# A minibinder against Streptomyces Rv2525c-like protein, mutation by mutation

We begin with a 66-residue minibinder that lays an extended loop along a strand of its target and rests two helices on the neighboring surface. The target is the Rv2525c-like glycoside hydrolase-like domain-containing protein from Streptomyces, possibly just one domain of it.

Our starting design: GKLSLVLNLNASPKMAEMMIKMLEQMMKEIDQAKKDGASEEEIEEIIMMYFEQMQQTAEQFEEENQ

Our target: MGYRAVRSGLSERGRCALWARRCARDYVRKAGSPIYLNMESYDITDKACNDATLTYVRSFTKTLRNATYRGGLYGFSSSSAAAVGTATNKTDLPGNLWYALWDKKNTTTSDWPWKPTQYTGHSRGHQYMVNSKETRGGFTITVDRNAWDAPVAIIG

Co-folded model of the target and the binder:
């Protein structure tokens, strides 16, 4: 019944969505879960790119809200996060902002670059360090570090 | 906690236009699936399939326009 006939024939190349859900809980996101758009950095003074980014971010957020998910943005404080953080038109902006600002400060408050009243309802994530080496048991890995005050996925 | 990060995209006007059109098509398919009684799981499947297609389209566009 319903929409599943076409989707249940998904290919064998490891893209079995139903299988992935049964095998990996992190792939199953319940309604209300945040889903973040990942935007690469750009020159914010390029008005065409900046305007296009905002339009795309609004479309992403609106589409996810229609599907009962919470749209978020991962972006650089020098580009897309700034575009969102300084936008005067609030229509369809993301509910959560995960801003990259590599200032090594584990906070979402004292280093927030925009108006202090924005995203105050547990809606901020701050990527404050990237490419940080961590050695554990003689093994070295590279990790990113975040200060996190935003919702996480609801897994079912 | 657990974070869901999708689409690793650049910020070109042409890229944005293509992605917006794919999002519009996704919304139409979701709306139809709701009318057909689709479950929450089925709707999530549609979303993830579109994000994968969008990522592949973006990668092909970048390769062809480098």
């Amino acid at each position: 019944m319903g929409y599943r006939a076409v989707r249940s024939g998904l290919s064998e190349r490891g893209r079995c969505a139903l299988w992935a859900r049964r095998c990996a809980r992190d792939y199953v996101r319940k309604a209300g879960s945040p889903i973040y758009l990942n935007m690469e950095s750009y020159d914010i003074t390029d008005k065409a790119c900046n305007d296009a980014t905002l339009t795309y971010v609004r479309s992403f957020t609106k589409t996810l809200r229609n599907a009962t998910y919470r749209g978020g943005l991962y972006g650089f404080s020098s580009s897309s996060a700034a575009a969102v953080g300084t936008a005067t038109n609030k229509t369809d902006l993301p509910g959560n902002l995960w801003y990259a600002l590599w200032d090594k400060k584990n906070t979402t408050t004292s280093d927030w670059p925009w108006k202090p009243t924005q995203y105050t309802g547990h809606s901020r994530g701050h990527q404050y360090m990237v490419n940080s080496k961590e050695t554990r048991g003689g093994f070295t890995i590279t990790v990113d570090r975040n200060a996190w005050d935003a919702p996480v996925a609801i897994i079912g | 906690g657990k974070l869901s990060l999708v689409l690793n995209l650049n910020a070109s006007p042409k890229m944005a236009e293509m992605m917006i059109k794919m999002l519009e098509q996704m919304m139409k398919e979701i709306d139809q699936a709701k009318k057909d009684g689709a479950s929450e799981e089925e709707i999530e499947e549609i979303i993830m399939m579109y994000f994968e297609q969008m990522q592949q389209t973006a990668e092909q566009f970048e390769e062809e326009n480098q």

The binder's loop makes backbone hydrogen bonds with target Tyr36, Asn38 and Glu40. Its first helix lies along target Tyr56, Phe60 and Thr63, and its second brings glutamates to target Arg21 and Arg29.

Every structure and effect here comes from computed predictions, and none is measured. Each step mutates the best design so far and is judged against it.

## Step 1

We change Val6 to Met and Pro13 to Met, and the prediction classes this mutant as strongly affinity-reducing. Val6 sits against target Ile35 and Phe60, and Pro13 against target Ala48, Cys49 and Ala52. The variant cannot be placed reliably. Long methionines may crowd either spot, but we cannot tell which.

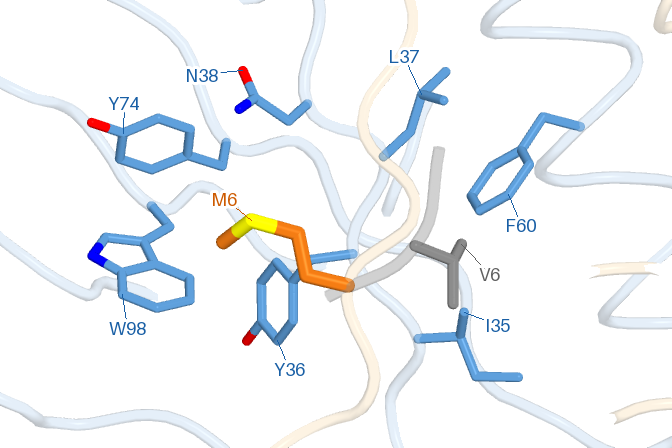
Val6 to Met near target Ile35 and Phe60, with the old side chain gray, the new one orange and target residues blue. Dashes in these pictures mark polar contacts in a single prediction; only those that persist from model to model count as bonds in the text.

## Step 2

After Leu7 to Lys and Lys34 to Met, modelled binding moves sharply downward. No dependable structure emerges, so we reason from the old contacts. Leu7 meets target Leu37 and Phe60, probably poor company for a charge, and methionine cannot reproduce Lys34's hydrogen bond to the target's Asn66 backbone.

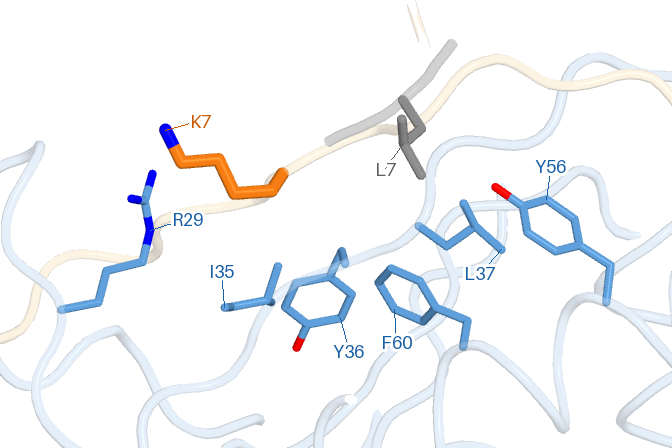
Leu7 to Lys, laid onto the earlier pose, near target Leu37 and Phe60.

## Step 3

With Leu23 to Trp and Glu62 to Trp, the modelled variant seems a far weaker binder, and its position is uncertain. Leu23 nestles among target Tyr56, Ser59, Phe60 and Thr63, where tryptophan may not fit. Any relief from removing Glu62's like charge near target Glu40 fails to rescue the pair.

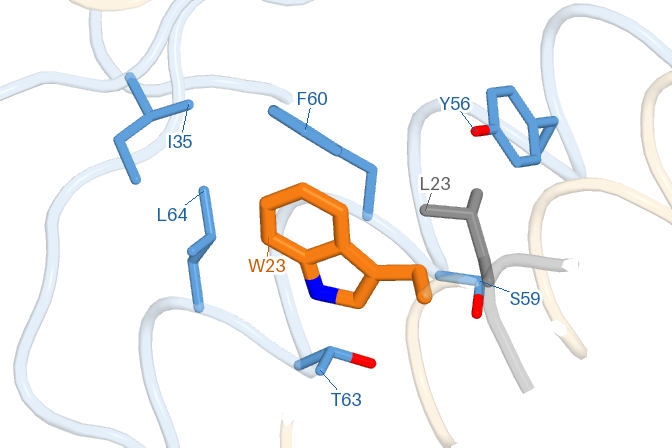
Leu23 to Trp among target Tyr56, Ser59, Phe60 and Thr63.

## Step 4

Here is the call for Lys2 to Leu: predicted binding is up. Leucine keeps the backbone hydrogen bond to target Ala153 and adds contact with target Tyr27. That hydrophobic contact plausibly outweighs the loss of a salt bridge between binder Glu45 and target Arg21. We carry Leu2 forward.

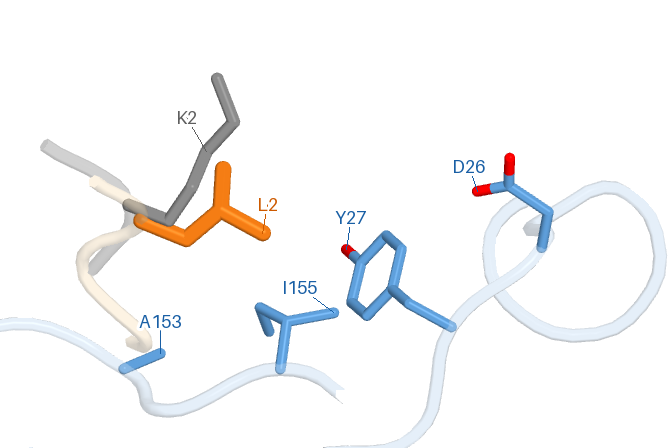
Lys2 to Leu beside target Tyr27 and Ala153.

## Step 5

On this prediction, Met19 to Leu would make binding weaker. Both side chains touch target Tyr56, so the local contacts do not explain it. Elsewhere, binder Met54 gains contact with that tyrosine, while binder Asn8 loses a hydrogen bond to target Asn38. We keep methionine.

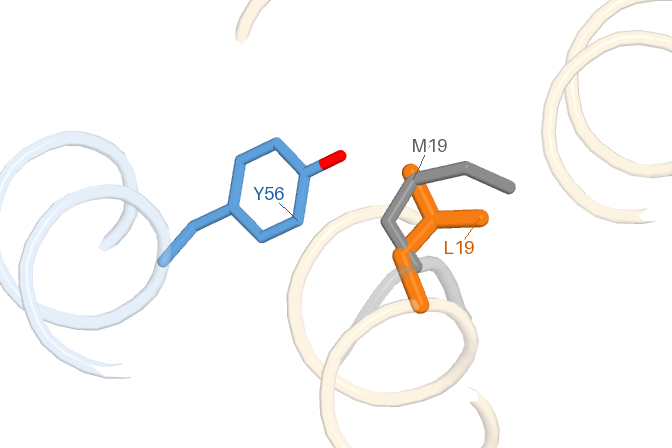
Met19 to Leu beside target Tyr56.

## Step 6

The mutant combining Ser4 to Phe and Met48 to Leu is predicted to be affinity-reducing. Ser4 hydrogen-bonds to target Arg29 and, through its backbone, to target Tyr36. Phenylalanine trades both bonds for packing against target Tyr36 and Trp98. Leu48 only grazes target Ala20, and the binder shifts. The lost bonds may matter, but either mutation could be responsible.

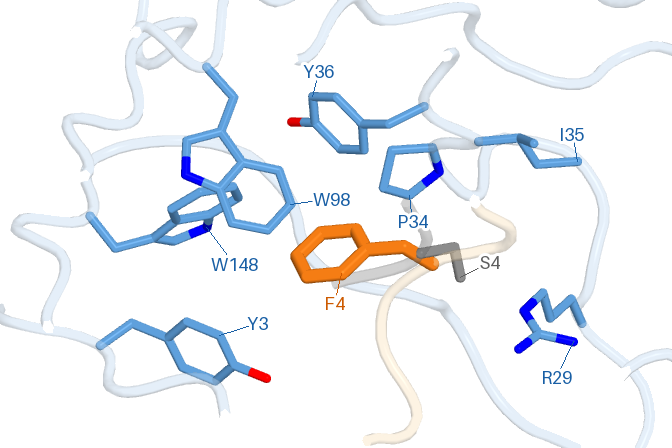
Ser4 to Phe near target Arg29, Tyr36 and Trp98.

## Step 7

With Asp31 to Asn and Glu44 to Gly, computed binding moves downward. Asn31 preserves the hydrogen bond to target Asn66. Glycine, however, gives up Glu44's salt bridges to target Arg22 and Arg29, and the binder moves, making position 44 the likelier cause.

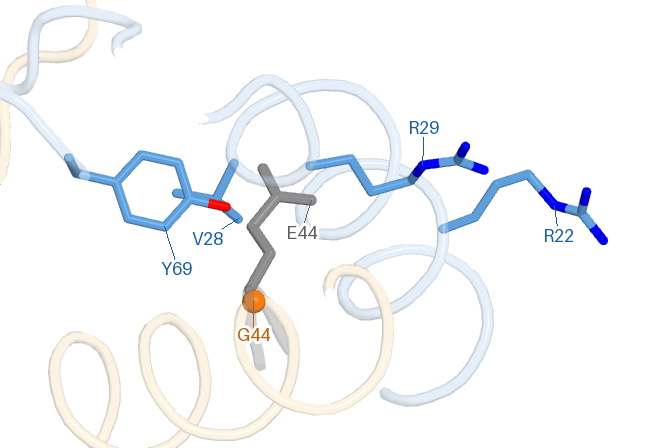
Glu44 to Gly near target Arg22, Arg29 and Tyr69.

## Step 8

The variant with Ala11 to Pro and Glu40 to Arg, modelled with the target, seems a stronger binder. Ala11 touches only target Tyr42, whereas proline also reaches target Met39, Glu40 and Cys49. Its ring may fill that surface while stiffening the loop.

Binder Arg40 stays against target Lys30, and the hydrogen bond from this position moves from the backbone of target Ala31 to that of Arg29. We cannot divide the credit, and both mutations go forward.

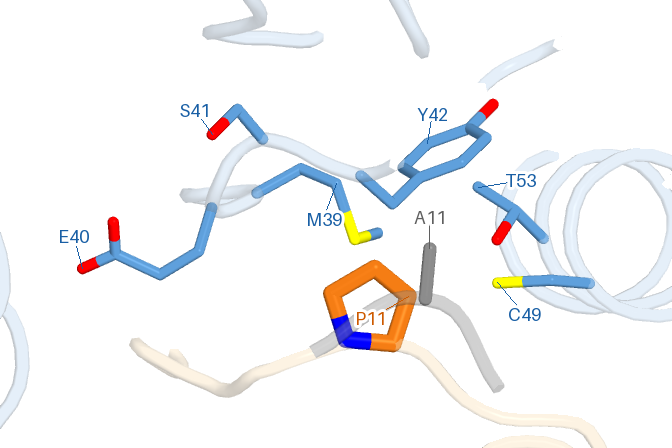
Ala11 to Pro among target Met39, Glu40, Tyr42 and Cys49.

## Step 9

The call for Leu9 to Ala with Glu59 to Asp is that predicted binding is far down. Position 59 has no lasting target contact either way. Ala9 still touches target Tyr56 and adds target Leu37 and Met39, but the binder shifts, and its Leu3 leaves target Trp98 and Trp148.

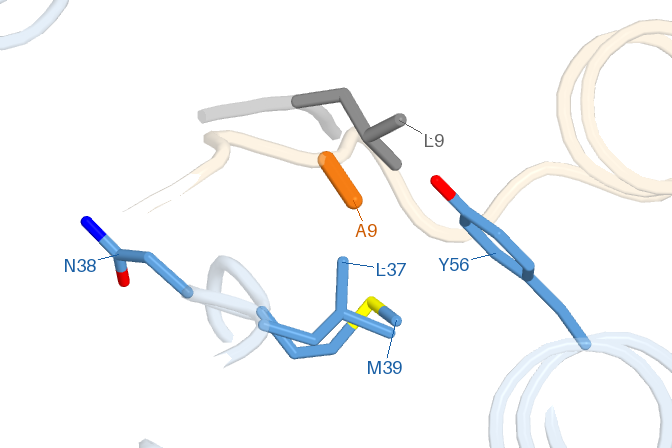
Leu9 to Ala near target Leu37, Met39 and Tyr56.

## Step 10

Leu9 to Ala alone would, on this prediction, make binding much weaker, so the drop does not need Asp59. We see the same new alanine contacts and the same losses at Leu3, while binder Leu2 loses its backbone bond to target Ala153. Leucine's bulk may hold the whole loop in place. Notice that a residue can gain neighbors while the design gets worse.

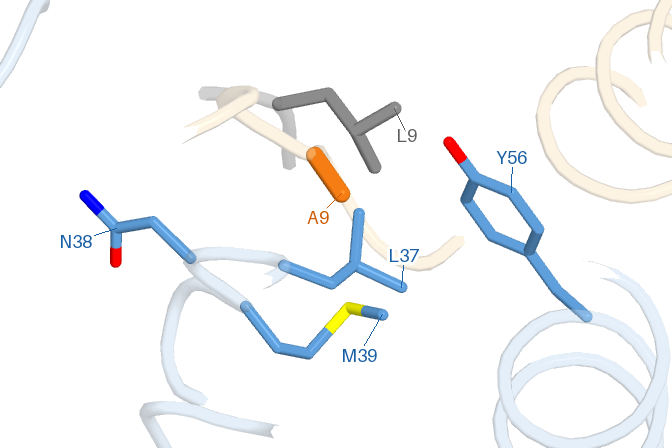
Leu9 to Ala near target Leu37 and Tyr56, with the old binder laid onto the new pose.

## Step 11

Ser4 to Phe with Phe51 to Leu falls, by prediction, in the affinity-reducing class. This time Phe4 keeps the backbone bond to target Tyr36 and meets target Ala24 and Tyr27, but again loses the bond to target Arg29. Leu51 only brushes target Phe60, where the larger ring packs. Both Phe4 variants fare worse, though neither isolates that mutation.

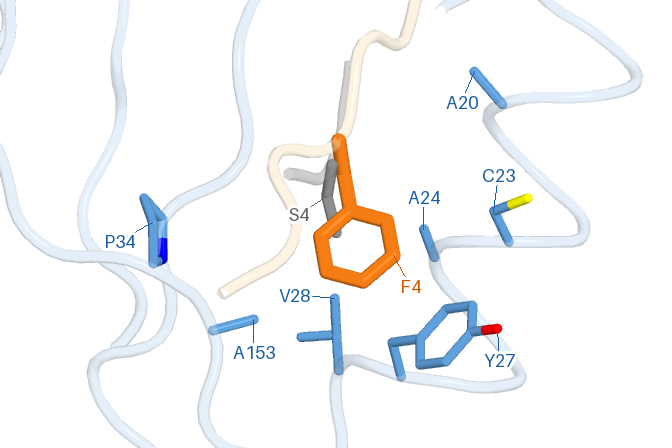
Ser4 to Phe near target Ala24 and Tyr27.

## Step 12

Per the model, binding after Val6 to Ile and Glu45 to Asp moves steeply downward. Neither residue at 45 holds a steady contact here. Ile6 retains target Ile35 but loses target Phe60 and the backbone bond to target Asn38. Together with the methionine variant, this suggests little room beyond valine, although both came with a second mutation.

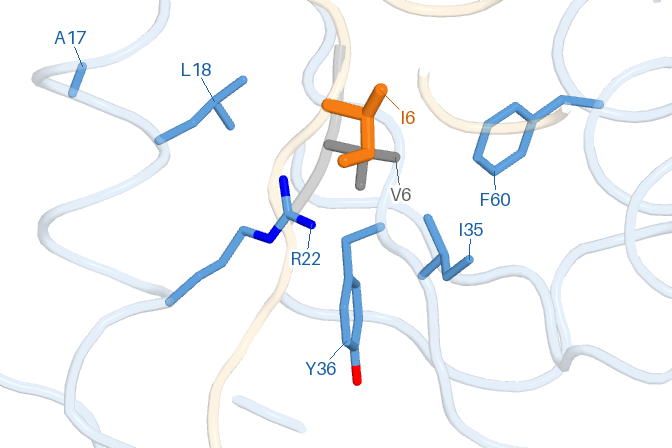
Val6 to Ile near target Ile35, Tyr36 and Phe60.

## Step 13

Modelled in complex, the variant with Glu44 to Trp and Glu52 to Arg looks like a weaker binder. Position 52 stays out of steady contact. Trp44 lies against target Ala24, Val28, Ile35 and Tyr69, but sacrifices the salt bridge to target Arg29 and hydrogen bonds to that residue's backbone and to target Tyr69. Added packing apparently cannot replace those polar links.

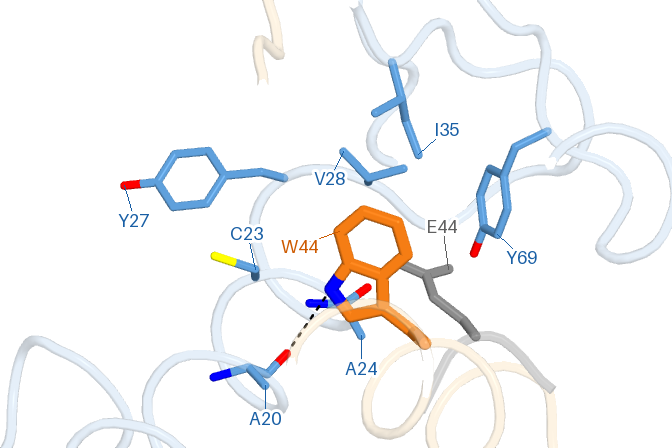
Glu44 to Trp among target Ala24, Val28, Ile35 and Tyr69.

## Step 14

For Glu44 to Gly alone, the call is that predicted binding is down. The same polar links vanish, glycine scarcely reaches target Val28 and Tyr69, and the binder shifts. Glycine may also loosen the helix, but with both large and small replacements faring worse, the missing carboxylate is the simplest explanation.

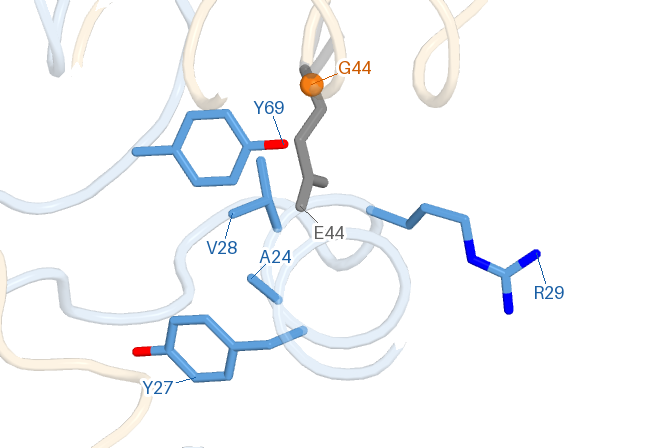
Glu44 to Gly near target Val28, Arg29 and Tyr69.

## Step 15

Glu41 to Asp is expected to make binding weaker. Glu41 rests against target Val28, while aspartate, with the same charge and one carbon fewer, finds no lasting partner. Reach seems to matter here.

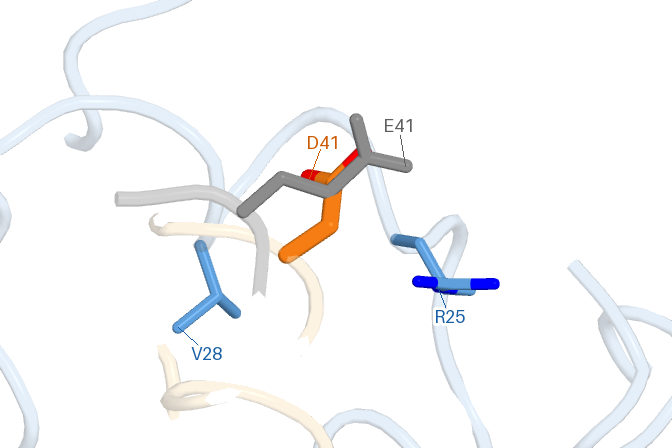
Glu41 to Asp near target Arg25 and Val28.

## Step 16

Glu41 to Trp is classed by the prediction as affinity-reducing. Tryptophan leaves target Val28 for target Arg22, Arg25 and Asp26, so length alone is not enough. Both replacements lose the Val28 contact, which may be what glutamate contributes.

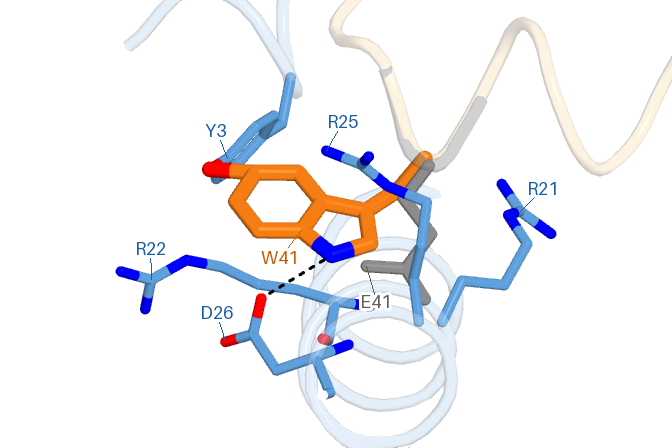
Glu41 to Trp near target Arg22, Arg25 and Asp26, with the old binder laid onto the new pose.

## Step 17

After Leu5 to Ile and Lys34 to Thr, modelled binding moves far downward. Leu5 lies among target Tyr36, Asn38, Tyr74 and Trp98, whereas isoleucine, in a shifted binder, meets only target Ile35. Branching next to the backbone may not suit this site. Thr34 also loses the hydrogen bond to the target's Asn66 backbone, so the blame may be shared.

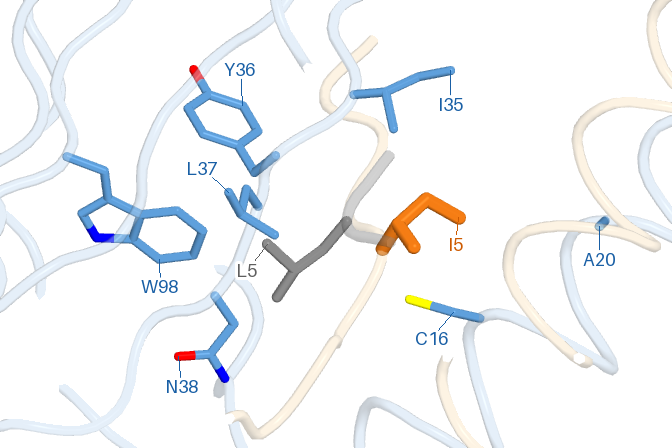
Leu5 to Ile near target Ile35, Tyr36 and Trp98.

## Step 18

With Leu3 to Pro and Asn10 to Thr, the modelled variant seems a stronger binder. Pro3 gives up Leu3's contacts with target Trp98, Trp148 and Val152, and Thr10 only skims target Glu40, where Asn10 packs. Binder Pro11 gains target Thr53 but loses target Glu40. These contacts do not explain the improvement; a stiffer loop is only a guess. We keep both mutations.

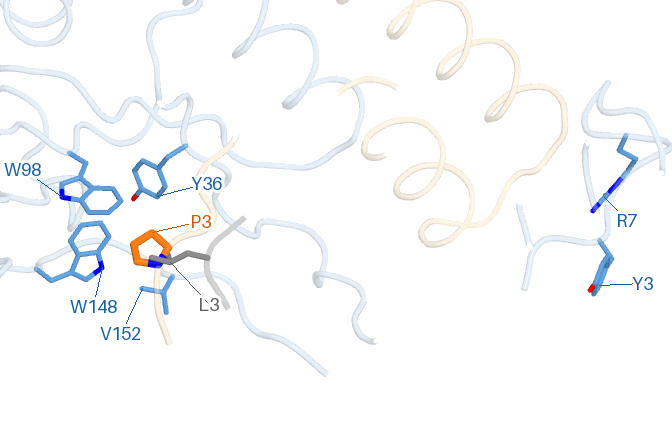
Leu3 to Pro near target Trp98, Trp148 and Val152.

## What this target wants

Our best design overall carries Lys2 to Leu, Leu3 to Pro, Asn10 to Thr, Ala11 to Pro and Glu40 to Arg. It is predicted to bind far better than the start, with a confidently modelled interface.

Its sequence: GLPSLVLNLTPSPKMAEMMIKMLEQMMKEIDQAKKDGASREEIEEIIMMYFEQMQQTAEQFEEENQ

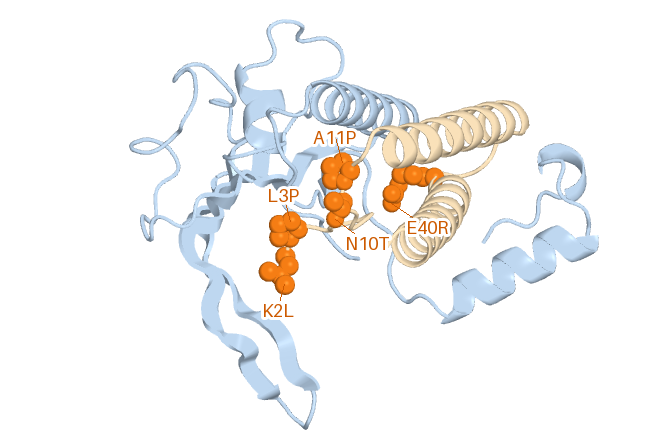
The final complex, with the target pale blue, the binder pale orange and side chains that differ from the start as orange spheres.

The predictions favor a loop whose backbone pairs with target Tyr36, Asn38 and Glu40, carrying closely fitted hydrophobic side chains. Binder Leu5 meets target Tyr74 and Trp98, binder Val6 and Leu7 meet target Phe60, and binder Leu9 meets target Tyr56. A small hydrogen-bonding serine seems to suit position 4. Leucine at 2 helps when introduced, though its contact does not persist in the final model, and prolines at 3 and 11 each belong to a favored pair.

On the binder's helices, the favored design sets hydrophobic Met19, Ile20, Leu23 and Phe51 against the target helix bearing Tyr56 and Phe60. Polar Asp31 and Lys34 hydrogen-bond to target Asn66, and acidic Glu44 pairs with target Arg29.

The clearest warnings come from single mutations: the predictions disfavor shrinking binder Leu9, stripping Glu44's side chain, swapping Met19 for leucine, and replacing Glu41 with aspartate or tryptophan. Paired mutations suggest, less firmly, avoiding extra bulk at 4, 6 and 23, isoleucine at 5 and a charge at 7.